A nanobody against a polyketide cyclase family protein

We start with a nanobody that sits against loops and a helical stretch of its target, using all three CDRs and a little framework. The target is an Alteromonadaceae protein of the polyketide cyclase / dehydrase and lipid transport family, or possibly one domain of it.

Target sequence: MFSISVERTVDKPIAEVFRILSDHANYSQFKAVDKSRLVKEGNDESNGLGAVREIQAAGATLHEEIVAFEPPYLLGYIITYSKPLPYKHELGEIRLTEKAGKTHVHWRSRGHINIPLLGNWYFDKQVEKVGQRAFGSILKFIDNMPAPSAK

Starting nanobody: QVQLQESGGGLVQPGGSLRLSCSASGSIGSILAMGWYRQALGKQRELVANIISTGIADYIDSVKGRFTISRDNAKNMVYLQMNSLKPEDTAVYFCNAYILLDEDTGEIREYWGQGTQVTVSS

Predicted structure:
């Protein structure tokens, strides 16, 4: 089983951090992500509950369905399609809290790679390593973004 | 780009042996895992055997003791030695590989060969 857990306190307001992390079609702004798009709009909000995003990163194509949407505190998702590695995804969660005028972000992902005979240990370690690096780089990028214009 | 090419299929009598080969060519990174799948007429493709870069191998129950997967890392080759062949082993056999293209990004891609026919018939 892979288990990714990344935390960072980001020097940005919680509403802005949540907006960036829930802007599913714009994940290609992050170095770790090659392409992103919204393949299905959410039930009530385009980026909200029931939305499906396609993420292309490190040679993988993932579809992730938004299964929890509680602005500005919680974004939950599940991988529903993956290539080339067959994911059995159990948890995708980005949780935000306000902390001394900044935003604490805790990003978790848990599951296993379901390749018959060999996948559960060997590929889980590869996914865990790459995922922790990717999530950390995304949060660092957000932390270092310039403040948005007032308009 | 990576290409996989199978060879060694053919017609054999029950109890006979065949040795399948799969070569990987092109811009090859690290081969993490290679395997053999088979698809009988009218059936879905199924895994037969896998082997990882460290040489650890595993098999489906129906071929254990009869089939041996091995690899030659220097030549980027994987082999399937098939002994005591039975009519139910008749299928197209496909080579598969998971290849790490870039250690920095962790990019992994899956590749398939075009298949080689194995027919076990008297």

Numbering runs sequentially along each chain, without an antibody scheme. CDR1 rests on the target's Tyr122 and Phe123. CDR2 follows the target loop from Pro116 to Leu118 and reaches Tyr122. CDR3 spreads over the target's Ala58, Gly59, Pro84, Leu85, Ile115, Phe123 and Arg133. However plausible they look, all structures and binding effects here are computed predictions, not measurements.

1. We begin with p.Arg109Tyr in CDR3, where the arginine only grazes the target's Gly59 and Pro84. The design is predicted to bind worse than the start, which remains the running best. It cannot be placed reliably on the target, so the reason stays open.

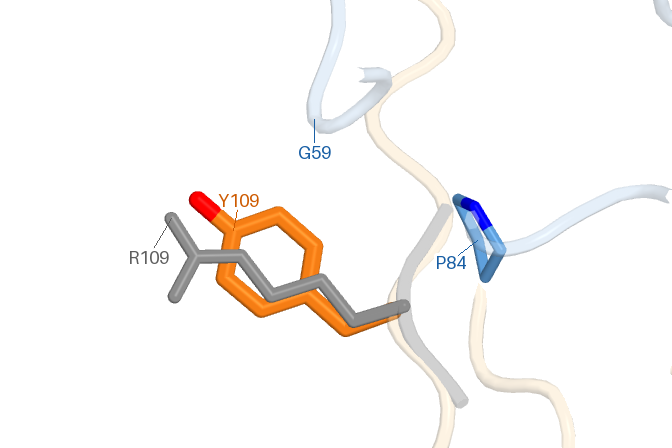
The p.Arg109Tyr replacement beside target Gly59 and Pro84, with the old side chain gray, the new one orange and the target's residues blue. In every panel, a dashed line is a polar contact in that particular model; a bond that most other predictions lack is treated as absent in the text.

2. Next come p.Ile56Val in CDR2, with p.Tyr98Thr and p.Ile108Pro in CDR3. Ile56 brushes target Leu118, Tyr98 nestles among target Pro84, Leu85, Ile115 and Phe123, and Ile108 meets that same Leu85. The modelled interaction gets much weaker, with no dependable pose. Losing the ring or constraining the loop with proline could be responsible.

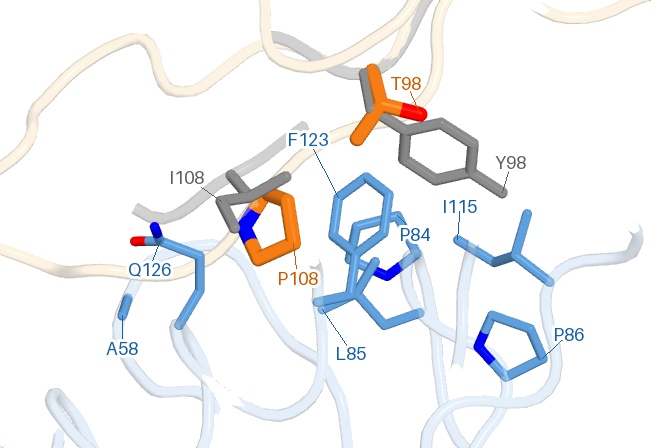
Replacements p.Ile108Pro and p.Tyr98Thr, laid onto the earlier pose, with target Pro84, Leu85, Ile115 and Phe123.

3. This design combines p.Leu32Ile in CDR1 with p.Ile108Tyr and p.Arg109Tyr. Leu32 lies against target Tyr122 and Phe123, while the CDR3 pair borders target Leu85, Gly59 and Pro84. It is predicted to bind far worse, and its placement is uncertain. Tyr109 is unfavorable alone, and the other replacements probably add to the cost.

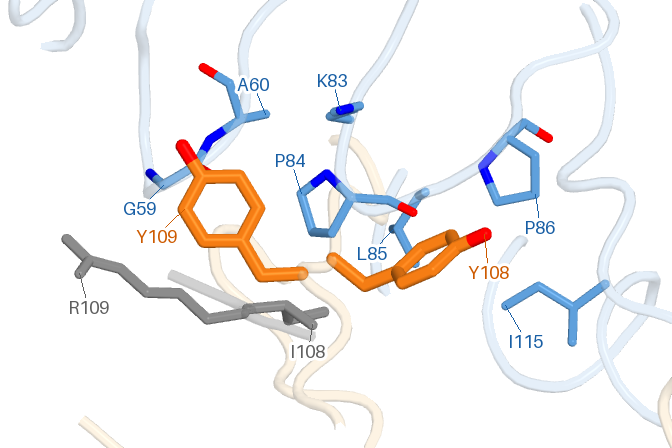
Replacements p.Ile108Tyr and p.Arg109Tyr, overlaid on the earlier pose, near target Gly59, Pro84 and Leu85.

4. Now take p.Asp58Tyr with p.Tyr98Ile. Asp58, in CDR2, touches target Leu117, and Tyr98 occupies the nonpolar patch around target Leu85 and Phe123. The result is a far weaker modelled interaction, with no trustworthy contacts. Both designs lacking a ring at binder position 98 fare badly, although neither isolates that loss.

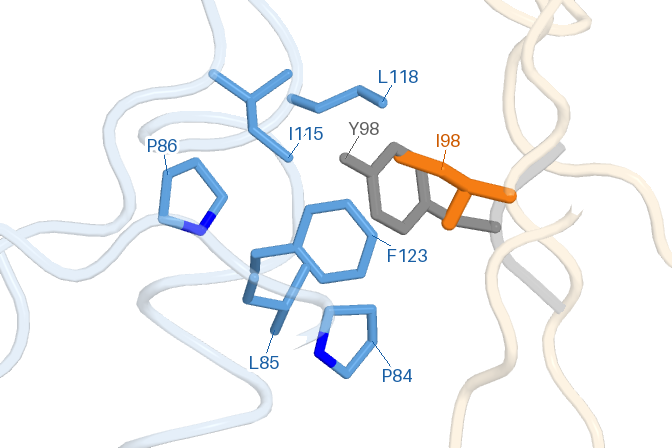
The p.Tyr98Ile replacement among target Pro84, Leu85, Ile115 and Phe123.

5. Still from the start, we have p.Leu32Tyr, p.Ile52Thr and p.Ile108Leu, one in each CDR. Leu32 contacts target Tyr122 and Phe123, Ile52 target Leu118, and Ile108 target Leu85. The modelled interaction gets stronger, and this becomes the running best. Tyr32 keeps its aromatic neighbors, reaches target Gln126 and makes a backbone hydrogen bond to target Tyr122, as does the binder's Ser53. Thr52 leans on that tyrosine too. Leu108 adds target Phe123 and a backbone-to-backbone hydrogen bond with target Ala58. The new bonds plausibly help, but no single replacement can take the credit.

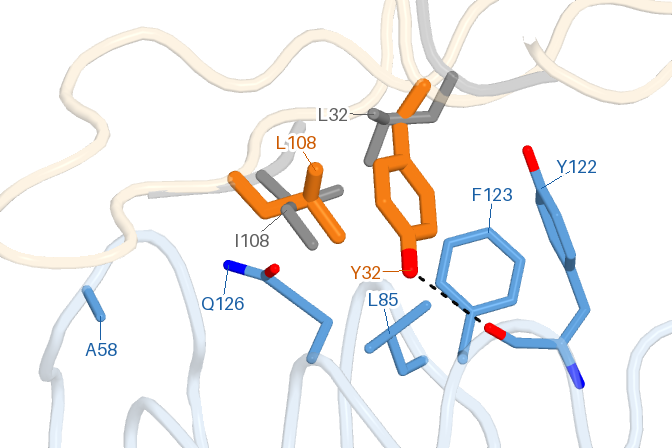
Replacements p.Ile108Leu and p.Leu32Tyr with target Ala58, Leu85, Tyr122, Phe123 and Gln126.

6. On that background, p.Tyr98Phe removes the hydroxyl from the ring lying among target Pro84, Leu85, Ile115 and Phe123. The design is predicted to bind far better and takes over as the running best. Phe98 keeps the same partners, while the binder's Thr52 gains target Leu118 and Trp121. Probably this greasy patch welcomes a ring but makes a hydroxyl costly to bury.

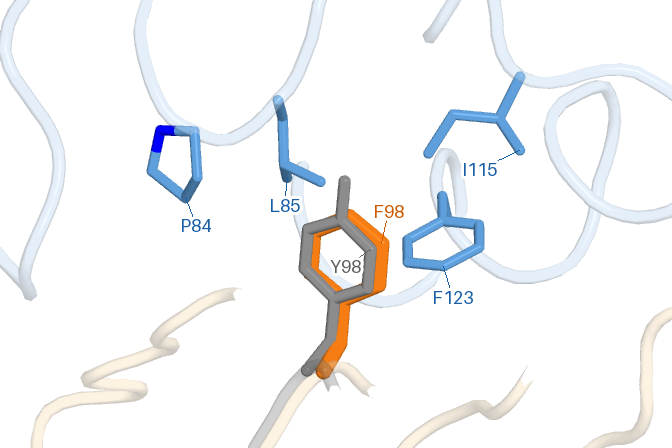
The p.Tyr98Phe replacement with target Pro84, Leu85, Ile115 and Phe123.

7. With p.Thr52Ile, the original residue returns where threonine touches target Leu118, Trp121 and Tyr122. The modelled interaction gets much weaker. Ile52 loses Leu118, and although contacts appear elsewhere, Tyr122 loses its packing with binder Ala33 and its backbone hydrogen bond from binder Ser53. The larger side chain may unsettle the fit around that tyrosine.

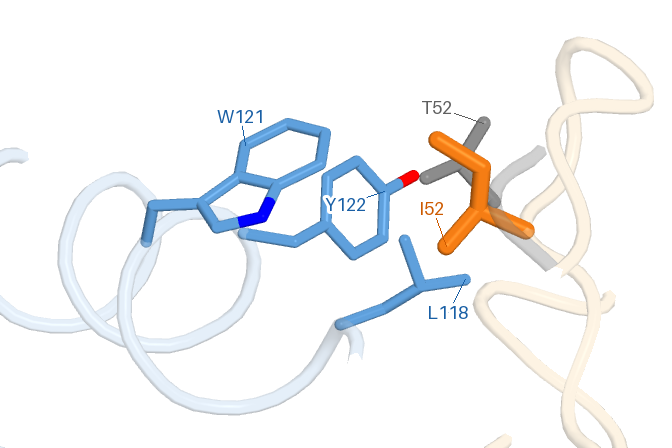
The p.Thr52Ile replacement beside target Leu118, Trp121 and Tyr122.

8. Here p.Tyr32Leu and p.Leu108Ile restore starting residues, alongside p.Thr52Leu. Tyr32 and Thr52 both engage target Tyr122, and Leu108 bonds to target Ala58. Predicted binding is far worse. The hydrogen bonds from binder positions 32 and 108 disappear, and Leu52 retains only target Leu118. This looks like an undoing of design 5's gains.

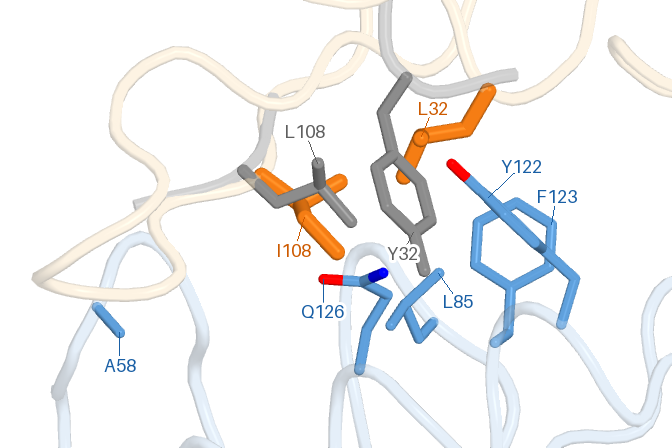
Replacements p.Tyr32Leu and p.Leu108Ile with target Ala58, Leu85, Tyr122, Phe123 and Gln126.

9. Consider p.Ser53Tyr in CDR2 with p.Leu108Gln. Ser53 hydrogen-bonds to target Tyr122, and Leu108 holds target Ala58 and Leu85. This pair is predicted to bind much worse, and no reliable arrangement emerges. Tyrosine may crowd the serine's site, or polar glutamine may be a poor partner for Leu85.

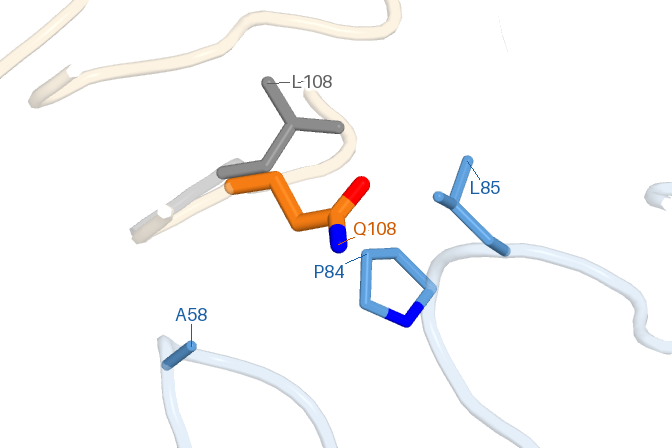
The p.Leu108Gln replacement near target Ala58, Pro84 and Leu85.

10. Another pairing is p.Thr52Leu with p.Leu108Thr. Thr52 sits against target Leu118, Trp121 and Tyr122, and Leu108 against target Ala58 and Leu85. The modelled interaction weakens sharply, leaving the pose in doubt. Extra bulk in CDR2 and shorter reach in CDR3 are both possible causes.

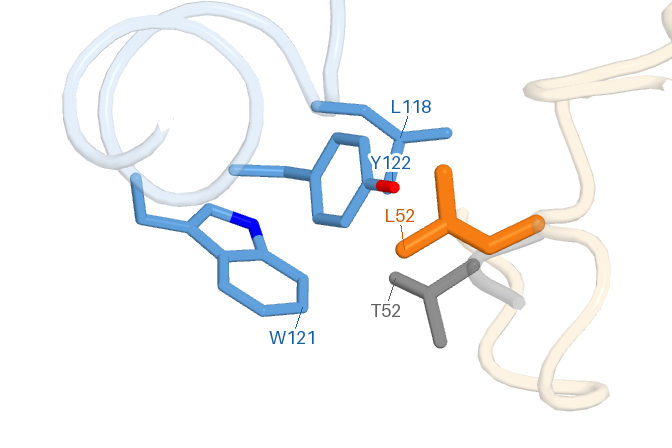
The p.Thr52Leu replacement with target Leu118, Trp121 and Tyr122.

11. On its own, p.Thr52Phe puts a ring where threonine meets target Leu118, Trp121 and Tyr122. The design is predicted to bind far worse. Its contacts cannot be trusted, but together with the isoleucine and leucine designs, it suggests a site suited to something small, perhaps also polar.

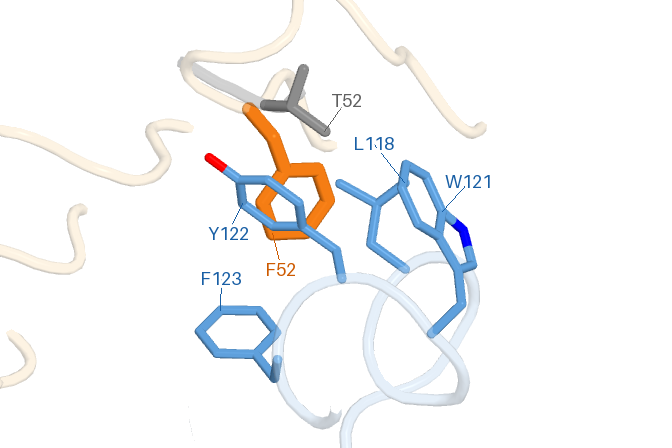
The p.Thr52Phe replacement, laid onto the earlier pose, with target Leu118, Trp121, Tyr122 and Phe123.

12. In CDR3, p.Thr105Ala trims a residue that only skims target Ala58, Val130 and Arg133. The modelled interaction gets weaker. Alanine no longer reaches Arg133, binder Thr52 and Ile56 lose target Trp121, and binder Ala33 loses target Tyr122. The threonine may act indirectly, by shaping its loop.

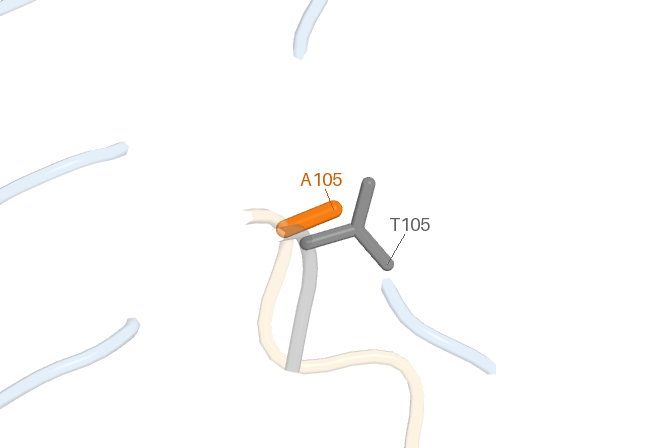
The p.Thr105Ala replacement, with no target residue near enough to draw.

13. Now p.Tyr59Val in CDR2 accompanies p.Asp104Glu in CDR3. Tyr59 lightly touches target Leu117, and Asp104 makes a backbone hydrogen bond to target Arg133. The design is predicted to bind better, so both replacements enter the running best. Val59 and Glu104 make the same contacts as their predecessors, which leaves the gain unexplained.

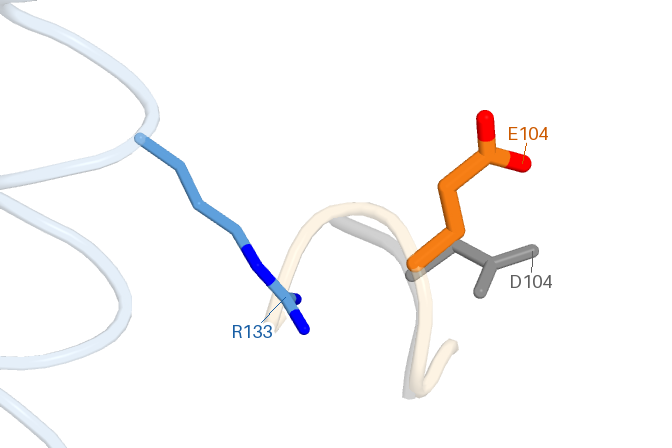
The p.Asp104Glu replacement beside target Arg133.

14. The replacement p.Ser53Asp brings a charge to a position that hydrogen-bonds with target Tyr122. We get a weaker modelled interaction. Asp53 keeps those bonds and binder Ala33 gains one, but binder Tyr32 loses its own bonds to Tyr122. The carboxylate seems to rearrange this network unfavorably.

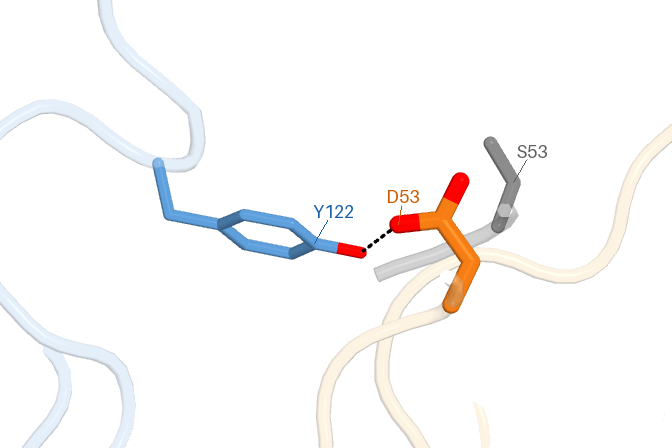
The p.Ser53Asp replacement beside target Tyr122.

15. Aromatic residues arrive together in p.Asn50Phe, p.Thr52Phe and p.Glu107Trp. In CDR2, Asn50 bonds to the backbone of target Pro116, and Thr52 meets target Leu118, Trp121 and Tyr122. In CDR3, Glu107 touches target Ala58. Binding is predicted to be far worse, with no credible pose. Phe52 could suffice, given design 11, and Phe50 cannot make asparagine's side-chain hydrogen bonds.

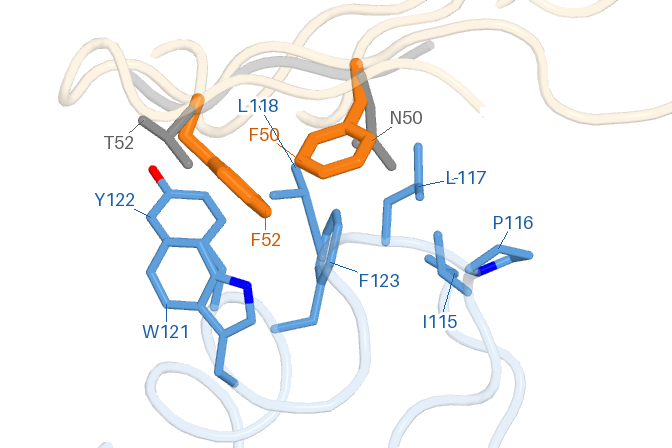
Replacements p.Thr52Phe and p.Asn50Phe, overlaid on the earlier pose, with target Pro116, Leu117, Leu118, Trp121 and Tyr122.

16. Take p.Tyr32Ile with p.Leu108Met. Tyr32 engages target Tyr122, Phe123 and Gln126, and Leu108 target Ala58 and Leu85. The modelled interaction gets much weaker. Met108 preserves leucine's contacts and adds Phe123, whereas Ile32 loses Gln126 and the hydrogen bonds to Tyr122. The binder's Thr52 also slips off target Trp121 and Tyr122. Losing Tyr32 is the likelier cause, though it is not tested alone.

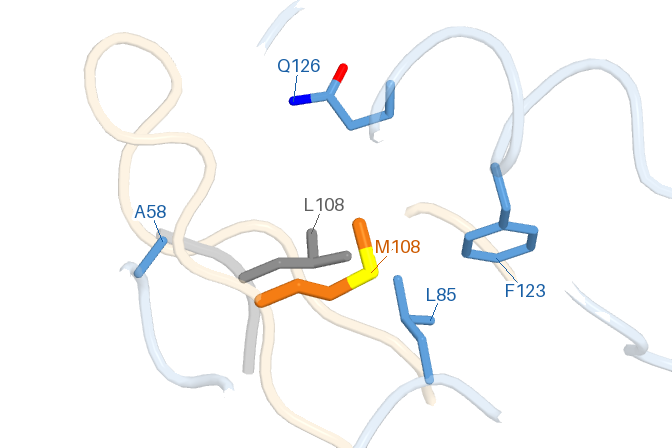
The p.Leu108Met replacement with target Ala58, Leu85, Phe123 and Gln126.

The overall best is design 13, which has a confidently modelled interface and is predicted to bind far better than the start. It carries p.Leu32Tyr, p.Ile52Thr, p.Tyr59Val, p.Tyr98Phe, p.Asp104Glu and p.Ile108Leu.

Final nanobody: QVQLQESGGGLVQPGGSLRLSCSASGSIGSIYAMGWYRQALGKQRELVANITSTGIADVIDSVKGRFTISRDNAKNMVYLQMNSLKPEDTAVYFCNAFILLDEETGELREYWGQGTQVTVSS

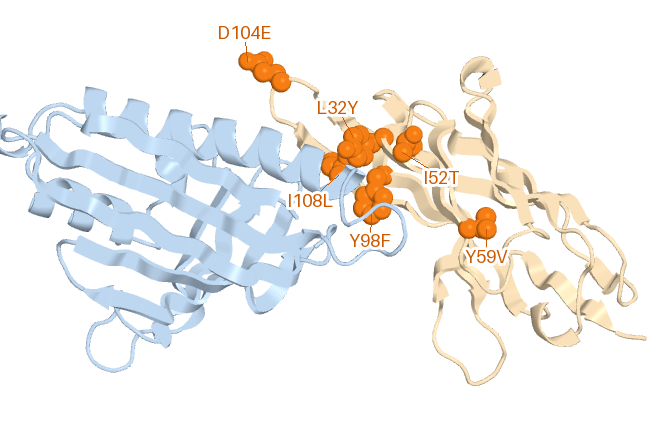
The whole final complex, with the target pale blue, the binder pale orange and side chains that differ from the start as orange spheres.

So what does this target want? The predictions most clearly favor phenylalanine at binder position 98, a ring without a hydroxyl for the target's Pro84, Leu85, Ile115 and Phe123. Around target Tyr122, they favor a hydrogen-bonding tyrosine at binder position 32, a small threonine at 52 and a neutral serine at 53. With less direct evidence, they favor leucine at binder position 108, lying against target Leu85 with its backbone bonded to target Ala58, and keeping the binder's Asn50 for the backbone of target Pro116. At the edge, the binder's Glu103 forms a salt bridge with target Lys129 and joins binder Glu104 in bonding to target Arg133.

On the binder, the predictions argue against bulky hydrophobic residues at 52, aspartate at 53, alanine at 105 and tyrosine at 109, and, more tentatively, against giving up the rings at 32 and 98.